The target was the ATP-cone domain of the transcriptional repressor NrdR from Streptomyces coelicolor.

Target sequence: LMVVKRSGVTEPFSRTKVINGVRKACQGRPVTEDALAQLGQRVEEAVRATGSAELTTHDVGLAILGPLQELDLVAYLRFASVYRAFDSLED

Starting minibinder sequence: SEEEQRRLKKAFVKRLEHGIDILDRKLSAGDRDVAGVIEKVKKALASYARKVEDKGMAAFLKEAIRLFGKMSAEDILDFLKDFVEYLKQ

This is the structural model for those sequences.
């Protein structure tokens, strides 16, 4: 499974990169490392279930939003503010 | 225009900083009478959402206003502080 970055560069999907990005959004929040690991697993399972060989960073971001909203609303809003501002034309 | 959008963003940031300052001072003092300042913040978000050309930002702001109803005042403050820093980048 490959992820196409905005630069056009591709790289393998990384659960670790997902967890690290979410951890940053969770700074100061009551979120355990176990919760982050479970979120990372949920996101990886969701993206692999599509059967696609390639995803954009946008697609990965979309897969994070739902699980993150369930986890912590502050972290969700922090993450979504960056994501939605960059992806204003998704509709 | 880009210049107009920058001016709108700058004015919006100033309104948020004012609301953050009031909310932070009230909560630090144990003053739980914060509904008024939260309403002012929500109005600032709504006003910017109507004027910003970035449709993703407009949609985000509307969602944030809705979710504030599910959040504590402390969590709203926490989010607003980070959001202002994001906007100033």
């Amino acid at each position: 499974l490959m992820v196409v970055k905005r630069s056009g560069v591709t790289e393998p999907f990384s659960r670790t990169k997902v967890i690290n990005g979410v951890r940053k959004a969770c700074q100061g929040r009551p979120v355990t490392e176990d919760a982050l690991a479970q979120l990372g697993q949920r996101v990886e399972e969701a993206v692999r279930a599509t059967g696609s060989a390639e995803l954009t960073t946008h697609d990965v971001g979309l897969a994070i939003l739902g699980p993150l909203q369930e986890l912590d609303l502050v972290a969700y809003l922090r993450f979504a503010s960056v994501y939605r501002a960059f992806d204003s034309l998704e509709d | 225009s880009e210049e107009e959008q920058r001016r709108l963003k700058k004015a919006f940031v100033k309104r948020l900083e004012h609301g953050i300052d009031i909310l932070d001072r009230k909560l630090s003092a144990g003053d739980r009478d914060v509904a008024g300042v939260i309403e002012k913040v929500k109005k600032a978000l709504a006003s910017y959402a109507r004027k910003v050309e970035d449709k993703g930002m407009a949609a985000f702001l509307k969602e944030a206003i809705r979710l504030f109803g599910k959040m504590s005042a402390e969590d709203i403050l926490d989010f607003l502080k980070d959001f202002v820093e994001y906007l100033k980048q």

All structures and binding outcomes here were computed, and none was measured in an experiment.

## Candidate 1: Y86->D

The first mutation modeled was Y86->D, in the binder's helix 4, and it appeared to enhance binding slightly. The tyrosine had rested against target S81 and V82, whereas the aspartate found no lasting partner. Losing that packing did not explain the small gain, but D86 went into the baseline.

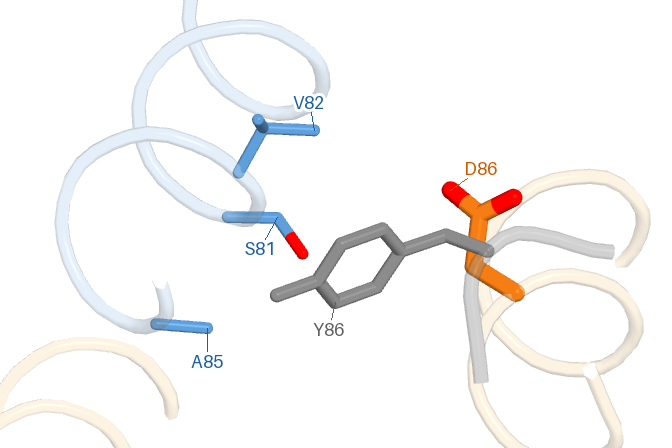
Binder mutation Y86->D, with the old side chain in gray, the new one in orange, and target S81, V82 and A85 in blue. In every panel, a dashed line is a polar contact in that particular model; some don't hold up in repeat predictions, and the text doesn't count them.

## Candidate 2: G56->S

Against the baseline, the G56->S variant was predicted to bind slightly tighter, and it was carried forward. The glycine in helix 3 had only grazed target R84, and the serine packed against it. A small side chain probably supplied just enough reach to meet the arginine.

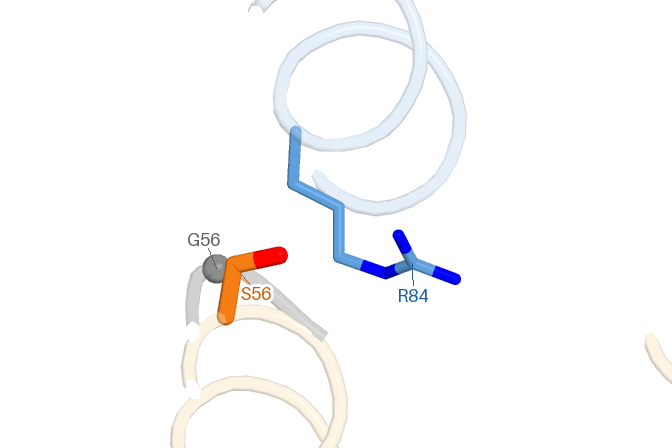
Binder mutation G56->S beside target R84.

## Candidate 3: E63->H

The prediction placed E63->H about level with the baseline, so the glutamate stayed. Both residues at this helix 3 site lay against target Y76 and hydrogen-bonded to it, and the histidine did the same with target D91. Binder S56 also gained hydrogen bonding to target R84, but the added contacts brought no clear advantage.

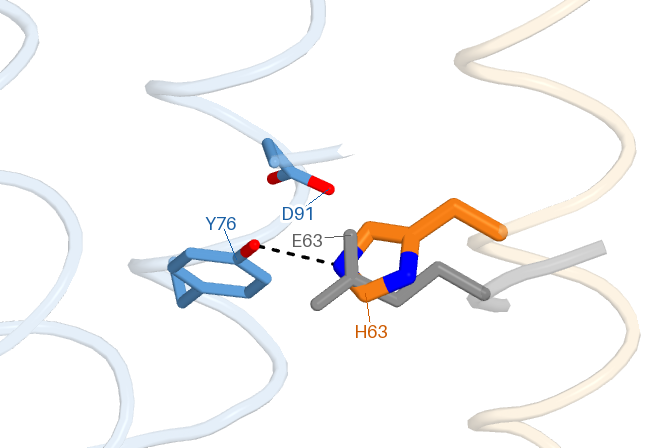
Binder mutation E63->H with target Y76 and D91.

## Candidate 4: F83->S

When F83->S was modeled in helix 4, it appeared to impair binding and was set aside. The phenylalanine had made only light contact with target S81, and the serine had no stable contact. Binder D78 lost its salt bridge to target R78, although new contacts formed elsewhere. Since the ring touched so little of the target, its value may have lain in supporting the binder's own helices.

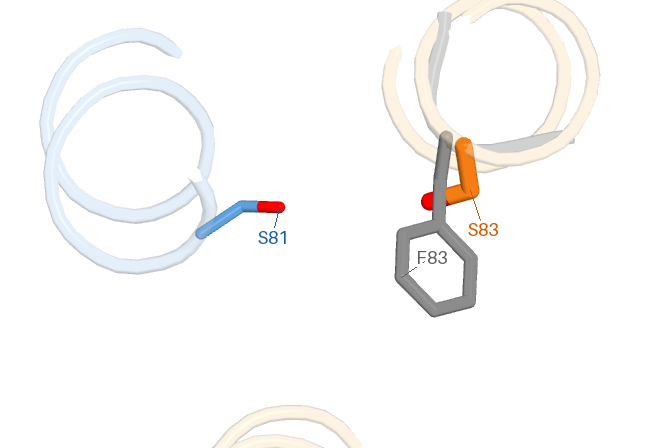
Binder mutation F83->S near target S81.

## Candidate 5: S56->W

The S56->W variant was predicted to bind more weakly than the baseline, and serine was kept. The tryptophan extended the packing from target R84 to A80 and S81. However, binder F60 lost contact with target R84, and binder E63 lost its hydrogen bond and packing with target Y76. The bulky indole seemed to make room for itself at the expense of its helix 3 neighbors.

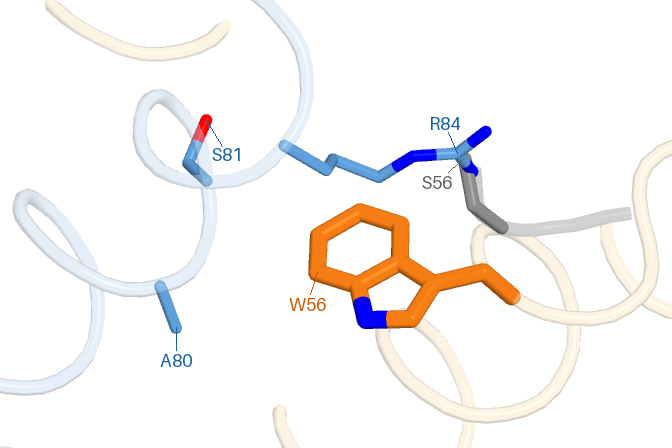
Binder mutation S56->W with target A80, S81 and R84.

## Candidate 6: D54->S

The calculation put D54->S roughly on a par with the baseline, which did not change. The aspartate, in the loop before helix 3, had formed a salt bridge with target R84, while the serine held no steady contact. Binder F60 also came away from that arginine. The ion pair was perhaps worth little because water competes well for charges on a loop.

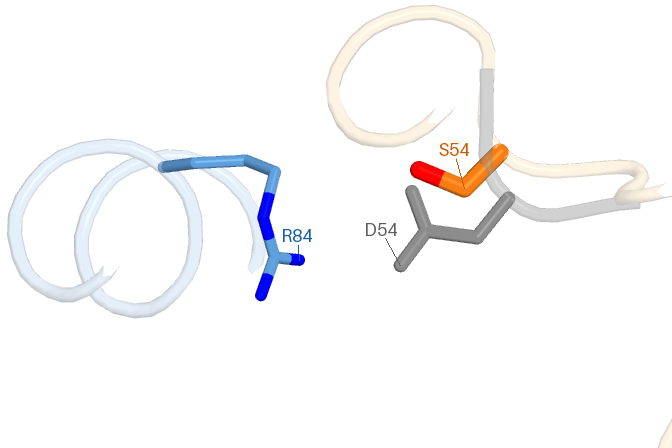
Binder mutation D54->S near target R84.

## Candidate 7: F79->I

The model of F79->I, in helix 4, indicated greatly impaired binding, and the mutation was dropped. The phenylalanine had packed against target L77, and the isoleucine touched both L77 and V74. Yet binder D78, next door, lost its salt bridges to target R29 and R78. Replacing a flat ring with a shorter, beta-branched side chain may have changed how the helix sat, preserving hydrophobic contact while disrupting the charge pairs.

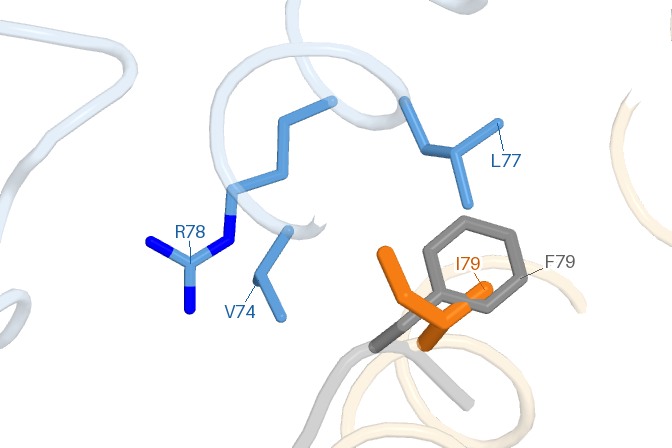
Binder mutation F79->I with target V74, L77 and R78.

## Candidate 8: F60->N

Compared with the baseline, F60->N gave weaker predicted binding and was not kept. From helix 3, the phenylalanine had spanned target L77, A80, S81 and R84. The asparagine retained S81 and R84, adding a hydrogen bond to the latter, but gave up L77 and A80. Binder E63 and A64 picked up target L77, while binder D82 lost its salt bridge to target R78. A small amide was probably a poor cover for the nonpolar part of this surface.

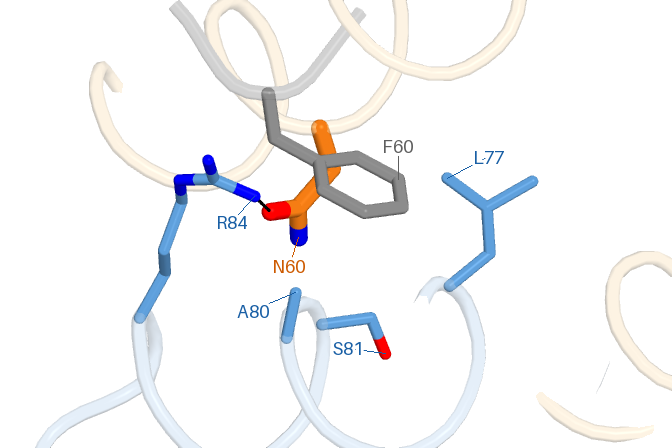
Binder mutation F60->N with target L77, A80, S81 and R84.

## Candidate 9: D82->S

The prediction ranked D82->S above the baseline, and the serine was adopted. At this helix 4 position, a salt bridge to target R78 gave way to a hydrogen bond and packing with the same residue, and binder D78 gained contact with target V74. With binder D78 already pairing with that arginine, a neutral partner may have suited it better than another carboxylate one turn away.

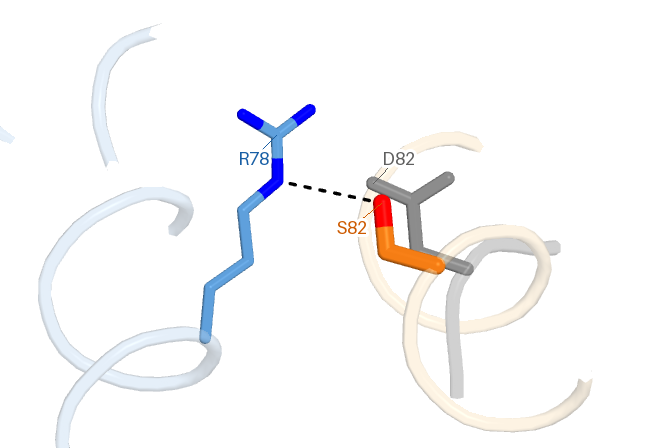
Binder mutation D82->S beside target R78.

## Candidate 10: E63->V

Modeling E63->V suggested that binding was essentially unaffected, and the baseline stood. The glutamate's hydrogen bond and packing with target Y76 dwindled to a glancing touch from the valine, and binder L67 lost contact with target L73. Taken with the histidine result, this implied that the hydrogen bond to the tyrosine contributed little.

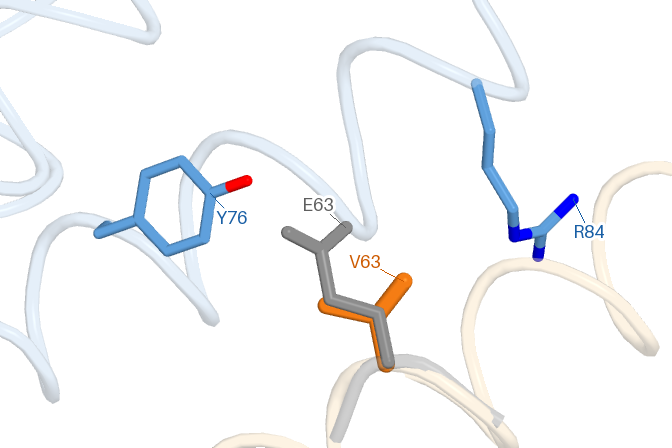
Binder mutation E63->V with target Y76 and R84.

## Candidate 11: K43->R

The K43->R variant and the baseline were predicted to bind about equally, so the lysine remained. Neither side chain at this helix 2 position engaged the target consistently. Exchanging one positive charge for another away from the interface presumably changed little that the target could sense.

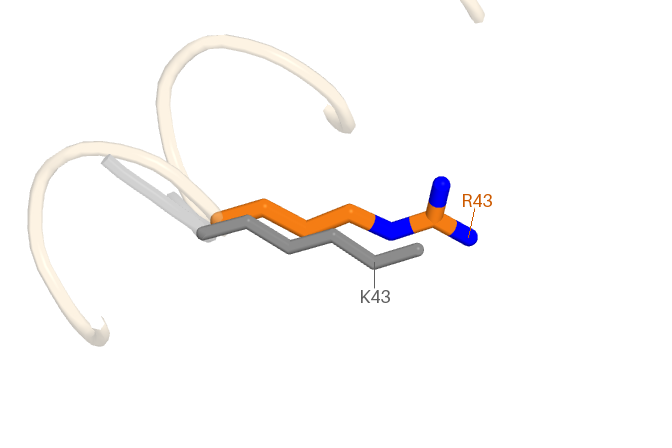
Binder mutation K43->R, with no target residue close enough to be drawn.

## Candidate 12: D86->Y

The calculation placed D86->Y, a return to the starting residue, slightly above the baseline, and it was carried forward. The aspartate had just brushed target V82. The tyrosine packed against it and hydrogen-bonded to target R84, a bond absent from the starting design.

The opposite mutation had earlier been slightly favored, but the binder had since acquired S56 and S82. That new setting may have let the tyrosine sit differently, though such small differences supported no firm preference.

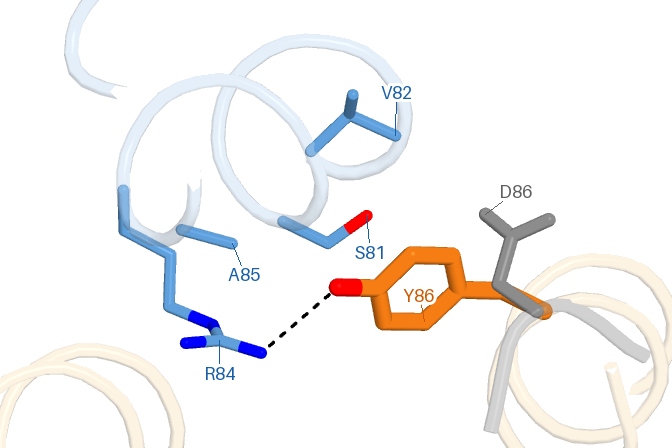
Binder mutation D86->Y with target S81, V82, R84 and A85.

## Candidate 13: M57->K

Next to be modeled was M57->K, in helix 3, which seemed to leave binding unchanged and was not retained. The methionine had leaned on target R84, whereas the lysine lay against target A85 and F86. Binder D54 and S56 lost their hold on target R84, but binder E63 formed a salt bridge with it, and binder F60 reached target A85 and F86. Gains and losses apparently balanced.

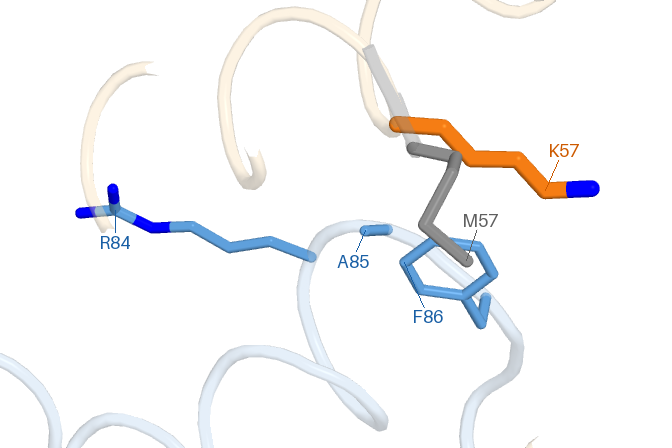
Binder mutation M57->K with target R84, A85 and F86.

## Candidate 14: Y86->F

Set against the baseline, Y86->F had about the same predicted affinity, and tyrosine stayed. The ring still met target V82, but without the hydroxyl there was no hydrogen bond to target R84. Binder D54 and S56 also traded their existing contacts with that arginine for ones with target S88 and, in the serine's case, the R84 backbone. The hydroxyl therefore looked dispensable.

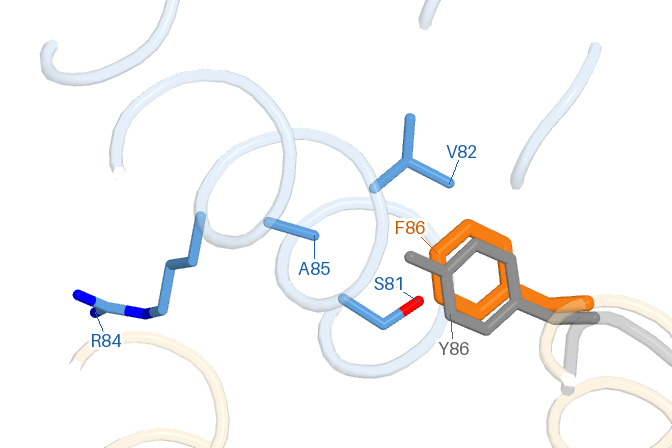
Binder mutation Y86->F with target S81, V82, R84 and A85.

## Candidate 15: F68->V

The prediction put F68->V slightly below the baseline, and it was discarded. The helix 3 phenylalanine had only skimmed target L77, and the valine made no persistent contact. Binder M71 lost its packing against target L73, so the larger ring may have helped indirectly, by holding nearby side chains in place.

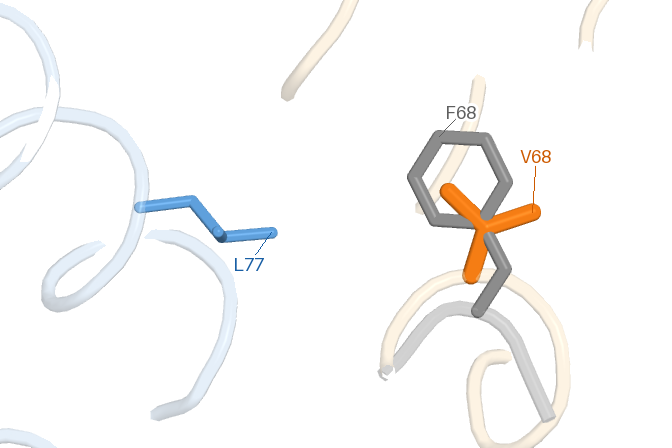
Binder mutation F68->V near target L77.

## Candidate 16: K70->V

In the model, K70->V appeared to have no appreciable effect on binding, and the baseline was kept. At the end of helix 3, lysine and valine alike made only marginal contact with target L73. The site was probably too peripheral for a short hydrophobic side chain to gain anything.

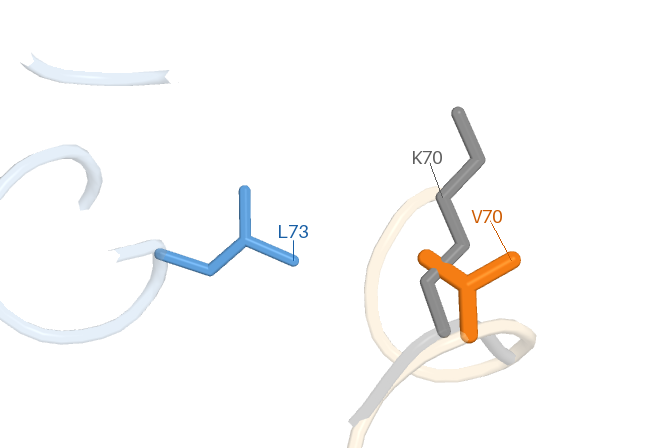
Binder mutation K70->V near target L73.

## Candidate 17: S82->Y

The S82->Y variant was predicted to bind about as well as the baseline, so serine remained. The serine had hydrogen-bonded to and packed against target R78. The tyrosine kept the packing and bonded to the backbone of that residue and to target S81, while binder D54 and S56 lost some of their contacts with target R84. That such different sizes fared alike suggested that neutral, hydrogen-bonding character mattered more here than bulk.

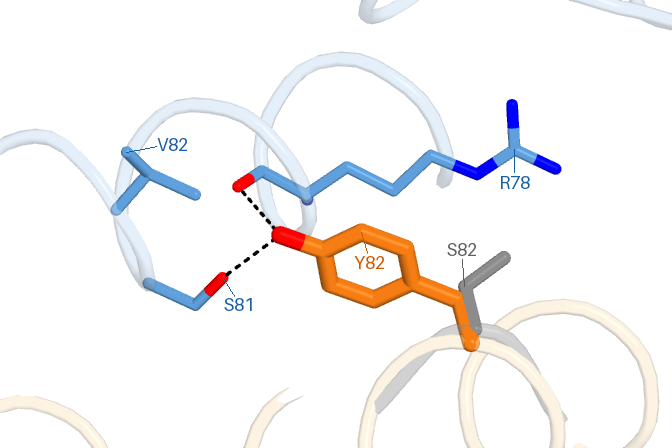
Binder mutation S82->Y with target R78, S81 and V82.

## The final design

The best design was candidate 12, which differed from the start by G56->S/D82->S, position 86 having returned to tyrosine. It was predicted to bind far better than the starting design, and its interface was modeled with confidence.

Final sequence: SEEEQRRLKKAFVKRLEHGIDILDRKLSAGDRDVAGVIEKVKKALASYARKVEDKSMAAFLKEAIRLFGKMSAEDILDFLKSFVEYLKQ

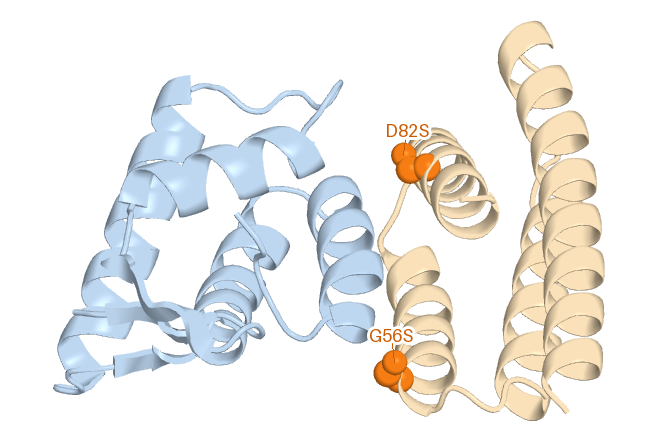
The final complex, with the target in pale blue, the binder in pale orange, and the side chains changed by G56->S/D82->S as orange spheres.

## What the target wanted from a binder

The predictions favored hydrophobic side chains from binder helices 3 and 4 gathered around target L77. Binder F60 and F79 did best as phenylalanines, with a clear penalty for asparagine at 60 and a large one for isoleucine at 79. Binder L67 and M71 covered target L73 and L77, though neither was varied. Binder F83 and, to a lesser degree, F68 were also worth keeping large, possibly as internal supports.

Around this patch, the target's arginines took polar partners. Binder D75 and D78 paired with target R29, and D78 also with target R78, a bridge whose loss accompanied weaker predicted binding without being tested on its own. At binder 82 the models preferred a neutral hydrogen-bonding residue to another acid, and at binder 56, facing target R84, they preferred serine to glycine or tryptophan.

Binder positions 43, 54, 57, 63 and 70 tolerated the replacements tried, and 86 showed only slight preferences that shifted with the background. The predictions argued against shrinking the binder's phenylalanines, crowding position 56, or assuming that a new hydrogen bond would by itself improve binding.